Tuning a nanobody against a DUF2147 protein

The target is a DUF2147 domain-containing protein from Alphaproteobacteria: MKCLGVLAAALMCLNAAWAAPAVSEPTATGLWEQVDDKTGQPESWFSIAEKDGVYTGTVVKMFQKPGDPPPESWRCTKCEGTEKNAPVLGLALIKGMKRNGLKYEDGTIMDPRNGNVWRALMQLSPDGKELEVRGYLRFEFAGRSQMWKRLPDTAMDPPKPAPPTKGQKK

The starting binder is this nanobody, numbered sequentially like the target: DVQLQASGGGSVQAGGSLRLSCVASQNAAYFLLTGWYRQVPGSQRERVALIIVRDIRYAGSVEGRFTISRDNAKNSIYLQMNNLKPEDSAVYYCRAGGGVDYWGQGTQVTVSS

In silico complex, binder last:
Amino acid sequence: MKCLGVLAAALMCLNAAWAAPAVSEPTATGLWEQVDDKTGQPESWFSIAEKDGVYTGTVVKMFQKPGDPPPESWRCTKCEGTEKNAPVLGLALIKGMKRNGLKYEDGTIMDPRNGNVWRALMQLSPDGKELEVRGYLRFEFAGRSQMWKRLPDTAMDPPKPAPPTKGQKK
Amino acid sequence: DVQLQASGGGSVQAGGSLRLSCVASQNAAYFLLTGWYRQVPGSQRERVALIIVRDIRYAGSVEGRFTISRDNAKNSIYLQMNNLKPEDSAVYYCRAGGGVDYWGQGTQVTVSS
């Protein structure tokens, strides 16, 4: 006698698709301040940008010391090739960097004061706020390092207009 | 000396589009920074969009609706503004620079409800 069996349970995909919020891992992209190692004063700013897995660092600001000509007049007189006598502002001084986690390698850094090109290594801090930038010839341990500090996204915005100054412009 | 001439402003209904243009007297490829800012009377000038070398930054309020671009062959900087809202009404100023900054004269954008 009768009694039909159990209905096949509907296959329910109960995997709610909650994509966990993407945790943004920091990268070296952004604006960076390089300070003079001796005085602790700002020396220049860099914009680091990524394209196709390659990181490039460009000088976007330089700080004028007393007695220096305006930074926009500074030229790379000791550079070679297409960069010879180019304005220092806008030069790509960090080239060819490849990211491996917090480490950036396989690239070069150029010193526009003398045209010297060094192999480069960069190490990003885990919080993304500091970047160790190292230049070397053959061995990483024989190179030199600087610590760069991340700038806020607004660093390149114009400042608020200052109150009118009592200028003596003649 | 560099001069910037802004144009393309006007009146449009909410949801509409406008394209701003800024023509430079020198090749735009020479500028480290190119961008658009806006100002409502009585307020501070604020960023809309900025190109820093290759890196593009937008104000959060316009991201996804506005697109900045540059045409070096025409010495021109553009702002494509889509899905316009009344709060986008302002005078829009183009900027070019890096060392010394240059500004356009401004172009009025008015978005009606």
């Amino acid at each position: 006698m009768k009694c039909l069996g159990v209905l096949a349970a509907a296959l329910m995909c109960l995997n709610a698709a909650w994509a966990a919020p993407a945790v943004s891992e920091p990268t070296a992209t952004g604006l960076w301040e390089q300070v003079d190692d001796k005085t602790g004063q700002p020396e220049s700013w860099f914009s680091i940008a990524e394209k196709d897995g390659v990181y490039t660092g460009t000088v976007v600001k330089m700080f004028q010391k007393p007695g220096d000509p305006p930074p926009e007049s500074w030229r790379c007189t000791k550079c070679e090739g297409t960069e010879k006598n180019a304005p220092v502002l806008g030069l790509a001084l960090i080239k060819g960097m490849k990211r491996n986690g917090l480490k950036y390698e396989d690239g070069t850094i150029m010193d526009p004061r003398n045209g010297n090109v060094w192999r480069a290594l960069m190490q990003l801090s885990p919080d993304g706020k500091e970047l160790e930038v190292r230049g070397y010839l053959r061995f990483e341990f024989a190179g030199r390092s600087q610590m760069w500090k991340r700038l806020p996204d607004t660093a390149m915005d114009p400042p608020k207009p200052a109150p009118p100054t009592k200028g003596q412009k003649k | 000396d560099v001069q910037l001439q802004a144009s393309g402003g006007g009146s449009v209904q909410a949801g509409g589009s406008l394209r701003l243009s800024c023509v430079a007297s020198q090749n735009a490829a020479y500028f480290l920074l190119t961008g658009w800012y806006r100002q409502v009377p009585g307020s501070q000038r604020e960023r809309v969009a900025l190109i820093i070398v290759r890196d593009i930054r937008y104000a959060g309020s316009v991201e996804g609706r506005f697109t900045i671009s540059r045409d070096n062959a025409k010495n021109s900087i553009y702002l494509q503004m889509n899905n316009l809202k009344p709060e986008d009404s302002a005078v829009y100023y183009c900027r070019a620079g890096g060392g010394v900054d240059y500004w356009g004269q401004g172009t009025q954008v008015t978005v009606s409800s």

Every structure and every effect on binding described here is computed rather than measured.

Problem: Is changing L to Y at position 50, in the binder's CDR2, expected to increase affinity for the target?

Solution: No; a decrease is expected. L50 only grazes target M156 and D157, and with tyrosine the binder cannot be placed reliably. There may be too little room for a ring. The starting design remains the current lead.

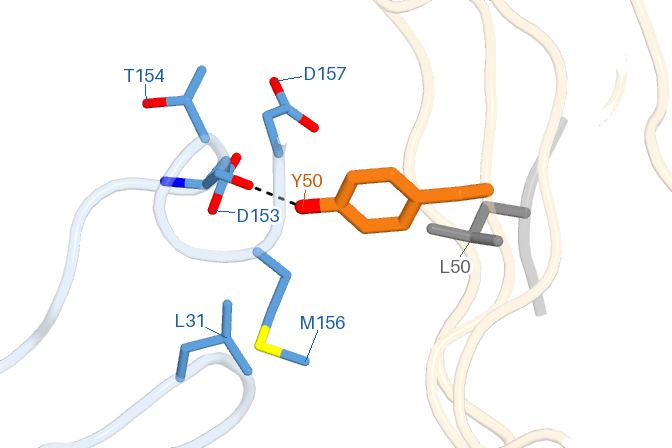
L to Y at position 50, with the old side chain gray, the new one orange, and target L31, D153, T154, M156 and D157 blue. In every panel, a dashed line is a polar contact in that particular model; the description keeps to bonds found in a majority of the models.

Problem: What's G to K at position 99, in CDR3, likely to do to binding?

Solution: Likely nothing. G99 brushes target L89, whereas lysine lies against target E72. Elsewhere, binder R54 gains contact with target T56 and a hydrogen bond to T58, while binder L32 loses target G90. Bringing opposite charges together yields no clear benefit, and the change is dropped.

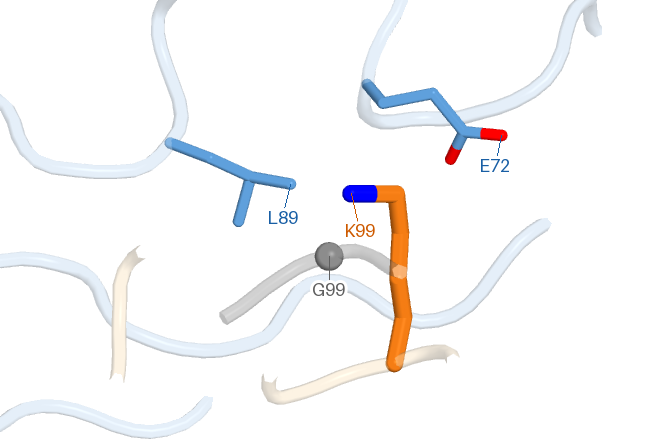
G to K at position 99, with target E72 and L89.

Problem: Would I to W at position 52, in CDR2, hurt the binder's grip on the target?

Solution: Yes, it is predicted to weaken binding greatly. I52 nestles against target L31 and M156, and the mutant finds no convincing placement. Tryptophan is also hydrophobic, but its broad rings probably do not fit this patch.

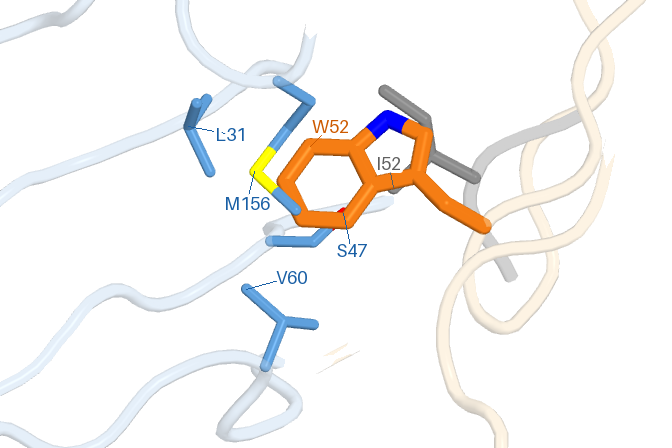
I to W at position 52, with target L31, S47, V60 and M156.

Problem: Does L to V at position 32, with V to L at position 53, weaken the interaction?

Solution: Yes, the modelled interaction is much weaker. In the current lead, L32 of CDR1 rests on target V60, L89 and G90, and V53 of CDR2 on target T58. The mutant's contacts are uncertain. Crowding near T58 is plausible, but neither change is tested alone.

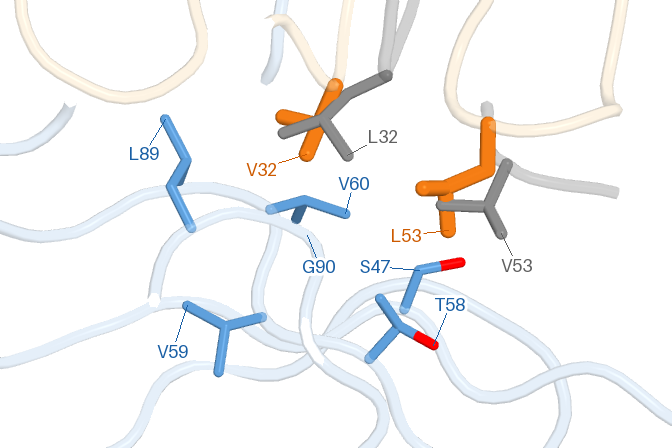
L to V at position 32 and V to L at position 53, with target S47, T58, V60, L89 and G90.

Problem: What's the verdict on L to V at position 32 with R to I at position 57, in CDR2?

Solution: Neutral. Predicted binding is about the same, and the current lead stays. The shorter V32 keeps target V60 and L89 but loses G90. Binder R57's salt bridge to target D153 gives way to a faint touch from isoleucine, so that bridge appears dispensable in this combination.

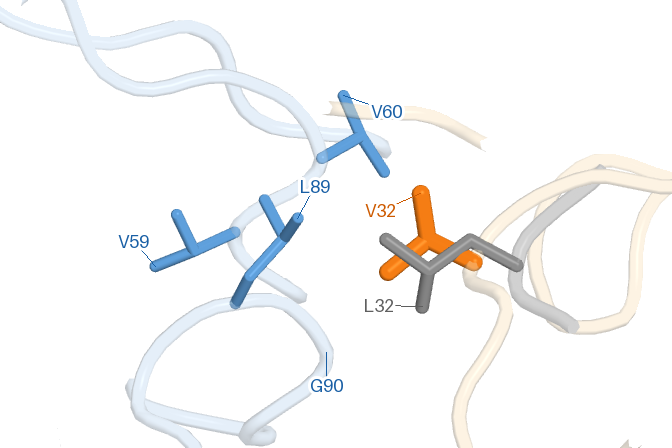
L to V at position 32, with target V59, V60, L89 and G90.

Problem: Would the mutant with G to D at position 98, in CDR3, bind less well than the current lead?

Solution: No, it is expected to bind about as well. Glycine skims target V60, and aspartate only skims target E72 and L89, while binder V100 settles against E72. Position 98 seems too peripheral for the charge to matter, and the change is not kept.

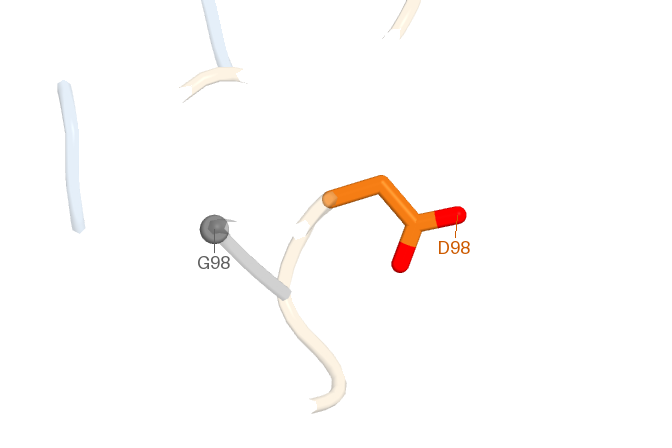
G to D at position 98, with no target residue near enough to draw.

Problem: Is L to G at position 50, with V to L at position 100 in CDR3, expected to increase affinity?

Solution: No; a decrease is expected. The old contacts are marginal, L50 with target M156 and D157 and V100 with target E72, and the mutant has no dependable bound structure. Those contacts do not explain the loss, though glycine might leave CDR2 less well supported.

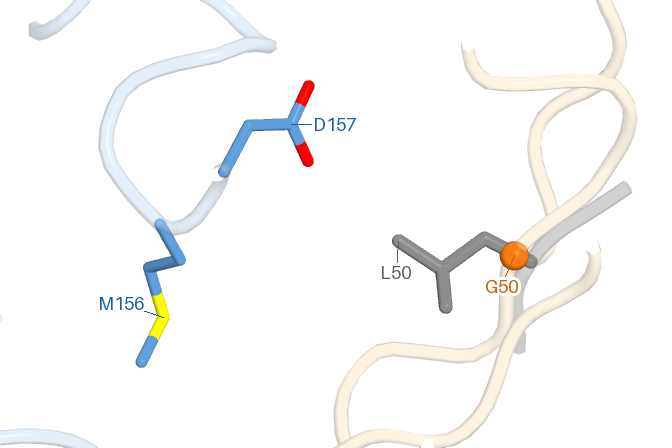
L to G at position 50, with target M156 and D157.

Problem: What's R to L at position 57, with R to N at position 95, likely to do to binding?

Solution: Likely diminish it greatly. R57 pairs with target D153, while R95 of CDR3 hydrogen-bonds to the backbone of target M156 and leans on P158. How the mutant sits is unclear. Asparagine may be too short to replace R95, although either change could contribute.

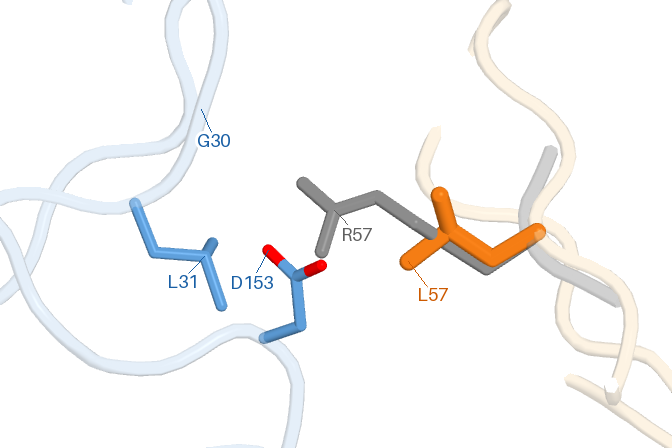
R to L at position 57, laid onto the earlier design's pose, with target G30, L31 and D153.

Problem: Would L to I at position 33, in CDR1, hurt the binder's grip?

Solution: Yes, it is predicted to weaken binding. L33 rests against target M156, and with isoleucine no trustworthy complex emerges. The two side chains are the same size, so branching next to the backbone may be what fits poorly.

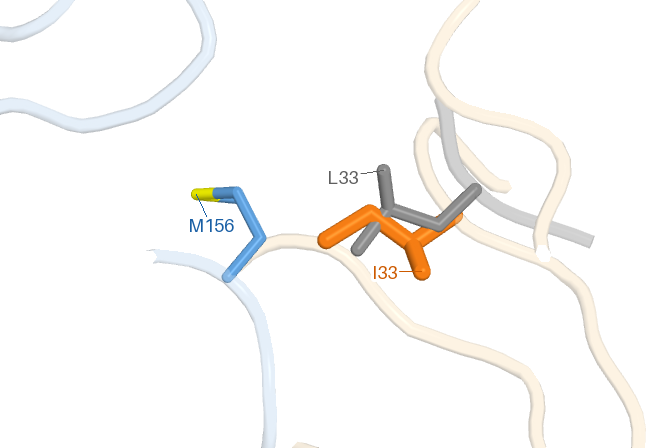
L to I at position 33, with target M156.

Problem: Does I to L at position 52, with R to E at position 95, weaken the interaction?

Solution: Yes, the computed interaction weakens sharply, leaving the mutant's placement in doubt. Both original residues engage target M156, I52 by packing and R95 through a hydrogen bond to its backbone. Glutamate cannot donate that bond and may be repelled by target D157, but the two changes' effects cannot be separated here.

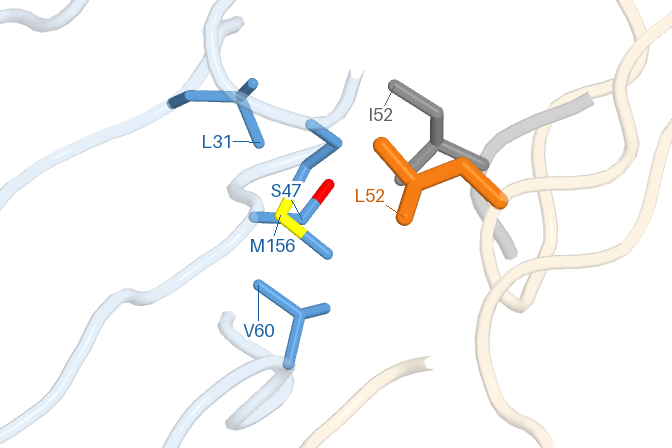
I to L at position 52, with target L31, S47, V60 and M156.

Problem: What's the verdict on R to E at position 57 alone?

Solution: Unfavourable, with far weaker predicted binding and no settled arrangement of the complex. An acid replaces the salt-bridge partner of target D153. Since uncharged isoleucine is tolerated here alongside binder V32, repulsion is a likelier cause than simply losing the bridge.

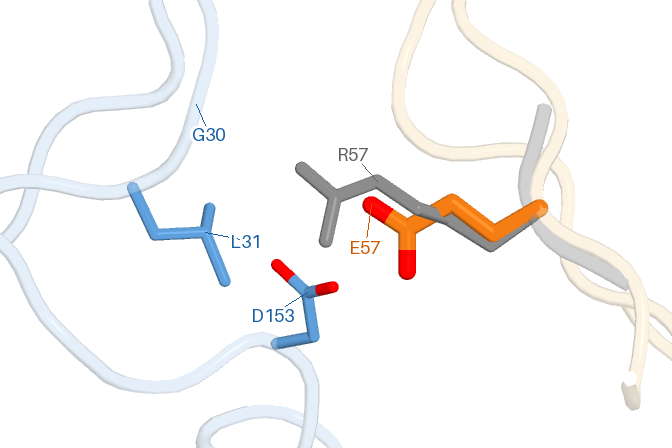
R to E at position 57, laid onto the earlier design's pose, with target G30, L31 and D153.

Problem: Would the mutant with L to A at position 32 and L to F at position 50 bind less well than the current lead?

Solution: Yes, it is expected to bind far less well, and its contacts cannot be assigned. Alanine probably gives up much of L32's packing against target V60, L89 and G90. Phenylalanine puts a ring near target M156 and D157, where tyrosine also fares poorly. Either could be responsible.

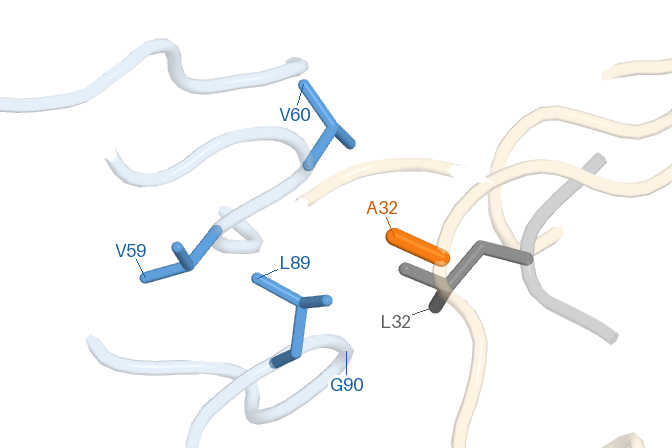
L to A at position 32, with target V59, V60, L89 and G90.

Problem: Is L to V at position 32, with G to E at position 99, expected to increase affinity?

Solution: Yes, an increase is expected, and this mutant becomes the current lead. V32 holds target V60 and L89 while releasing G90. Where G99 only brushes target L89, glutamate reaches lightly to target K61, M62, P71 and E72. That reach may help, but such faint contacts explain little, and neither change can claim the credit alone.

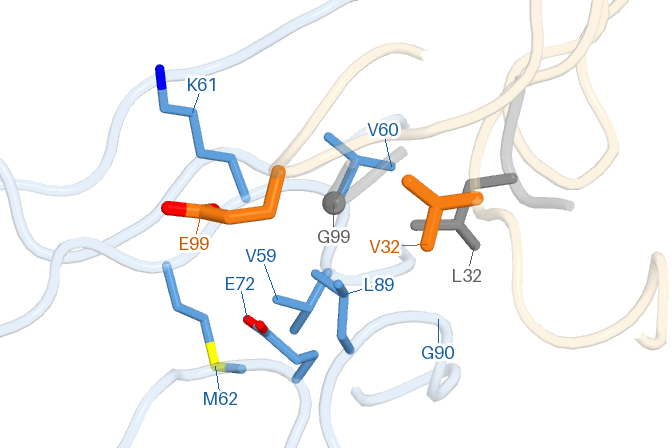
L to V at position 32 and G to E at position 99, with target V60, K61, M62, E72, L89 and G90.

Problem: What's V to A at position 53 likely to do to binding?

Solution: Likely enhance it, so A53 joins V32 and E99 in the current lead. Valine and alanine both sit against target T58, and the gain comes with no new partner. A lone methyl group may let CDR2 settle more comfortably on this target strand, which would also fit the poor showing of the mutant carrying L53.

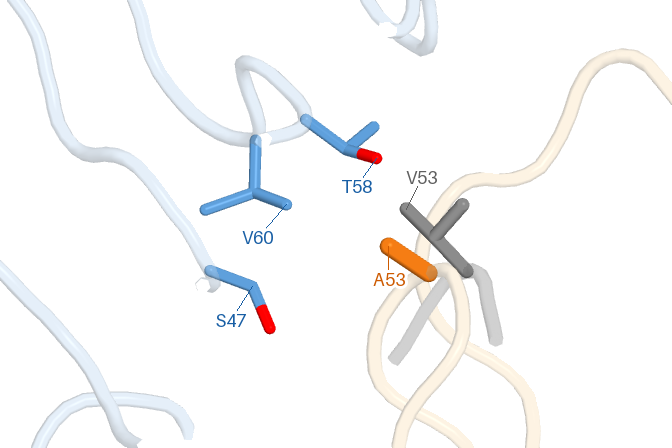
V to A at position 53, with target S47, T58 and V60.

Problem: Would D to L at position 55, in CDR2, with E to F at position 99, hurt the binder's grip?

Solution: No, it is predicted to improve it greatly, and both changes are carried forward. D55 hardly meets target S47 and A49, whereas leucine packs against target G30, L31 and A49. E99, which by now hydrogen-bonds to the backbone of target M62, gives way to a ring lying against target M62, P71, E72 and L89.

Both changes replace an acid with a hydrophobic group, probably burying more nonpolar surface without the cost of stripping water from a charge. Their separate shares are unknown. The gain comes despite binder L33 losing target M156 and binder R47 losing a salt bridge to target D153.

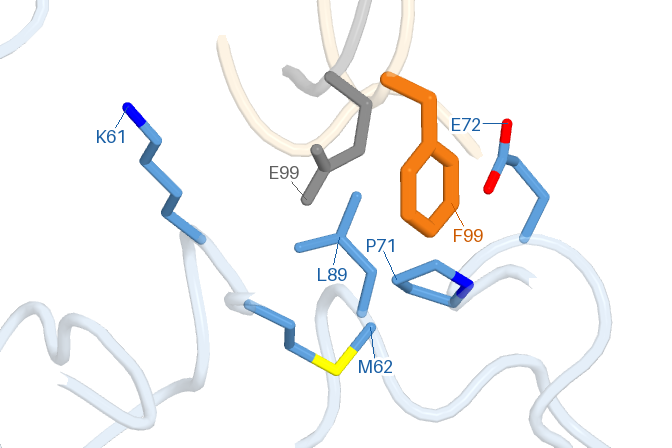
E to F at position 99, with target K61, M62, P71, E72 and L89.

Problem: Does I to L at position 52, on its own, weaken the interaction?

Solution: Yes, it weakens the modelled interaction, so I52 stays. Both residues contact target L31, V60 and M156 and make a backbone hydrogen bond to target S47. Binder V32, L33 and L55 even gain contacts, with target G90, M156 and S47 respectively. The contacts do not account for the decline; isoleucine's shape may simply suit the site better.

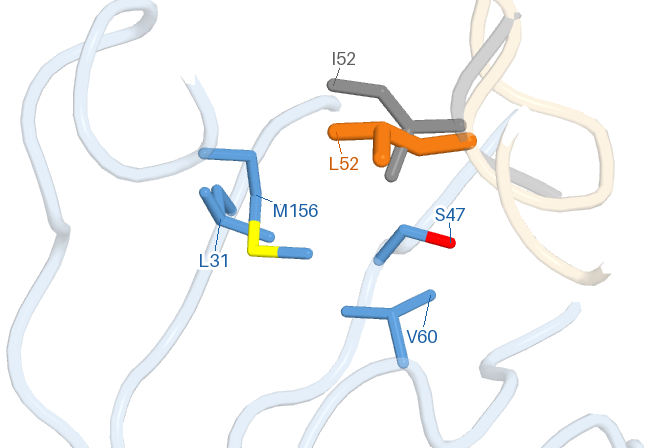
I to L at position 52, with target L31, S47, V60 and M156.

Problem: What's the verdict on R to L at position 54, in CDR2?

Solution: Neutral. Computed binding is essentially unchanged, and R54 is retained. Either side chain lies against target T56, which suggests that this contact needs only a stretch of hydrocarbon and owes little to charge.

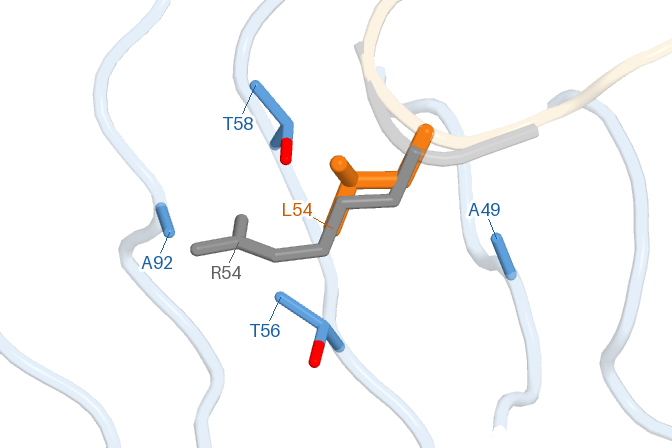
R to L at position 54, with target A49, T56, T58 and A92.

Problem: Would the mutant with A to V at position 53 bind less well than the current lead?

Solution: Yes, it is predicted to bind less well, and A53 is kept. Valine adds target S47 to the contact with T58, but binder R54 comes away from target T56. The extra bulk may nudge the loop out of place, consistent with the earlier preference for alanine.

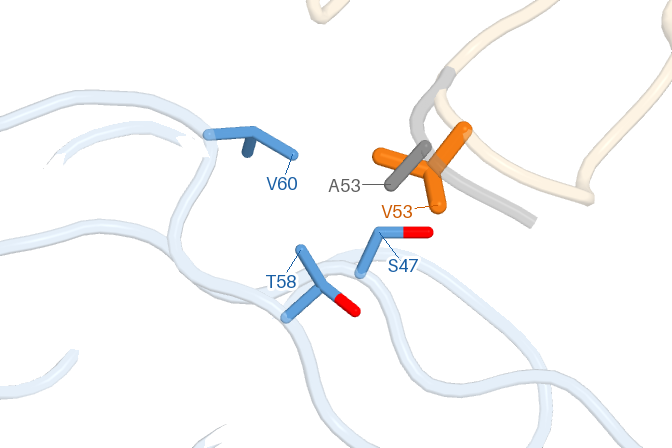
A to V at position 53, with target S47, T58 and V60.

The best design overall is predicted to bind far better than the start, with a confidently modelled interface. It carries L to V at position 32, V to A at position 53, D to L at position 55 and G to F at position 99.

Its sequence is: DVQLQASGGGSVQAGGSLRLSCVASQNAAYFVLTGWYRQVPGSQRERVALIIARLIRYAGSVEGRFTISRDNAKNSIYLQMNNLKPEDSAVYYCRAGGFVDYWGQGTQVTVSS

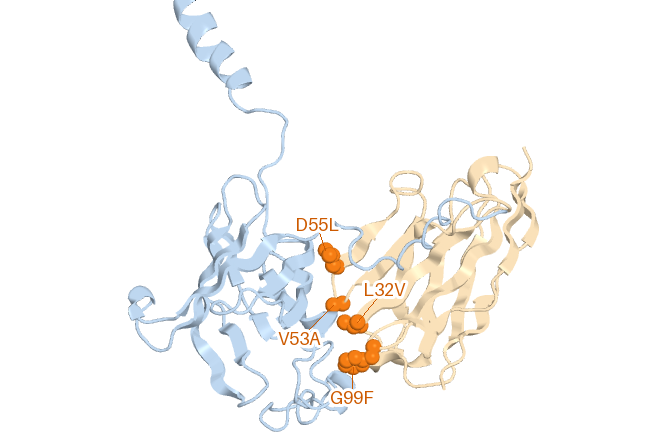
The whole final complex, with the target pale blue, the binder pale orange and the side chains that differ from the start as orange spheres.

For this target, the predictions favour closely fitted hydrophobic side chains on the binder. These are isoleucine at 52 against target L31, V60 and M156, and a small alanine at 53 against target T58. They also favour, as a pair, leucine at 55 over target G30, L31 and A49 and phenylalanine at 99 among target M62, P71, E72 and L89. Valine at 32 suffices to cover target V60 and L89, while position 54 accepts arginine or leucine.

Along the target's acidic loop, the predictions favour keeping the binder's arginines and hydrogen-bond donors. Binder R57 pairs with target D153, framework residues R47 and Y37 hold target D157, and binder R95 bonds to the backbone of target M156. Binder Y37, R95 and W103 also rest on target P158.

They disfavour an acid at binder position 57, tyrosine at 50, isoleucine at 33, tryptophan or leucine at 52, and added bulk at 53. Replacing R95 also looks risky, though it is only tested alongside other changes.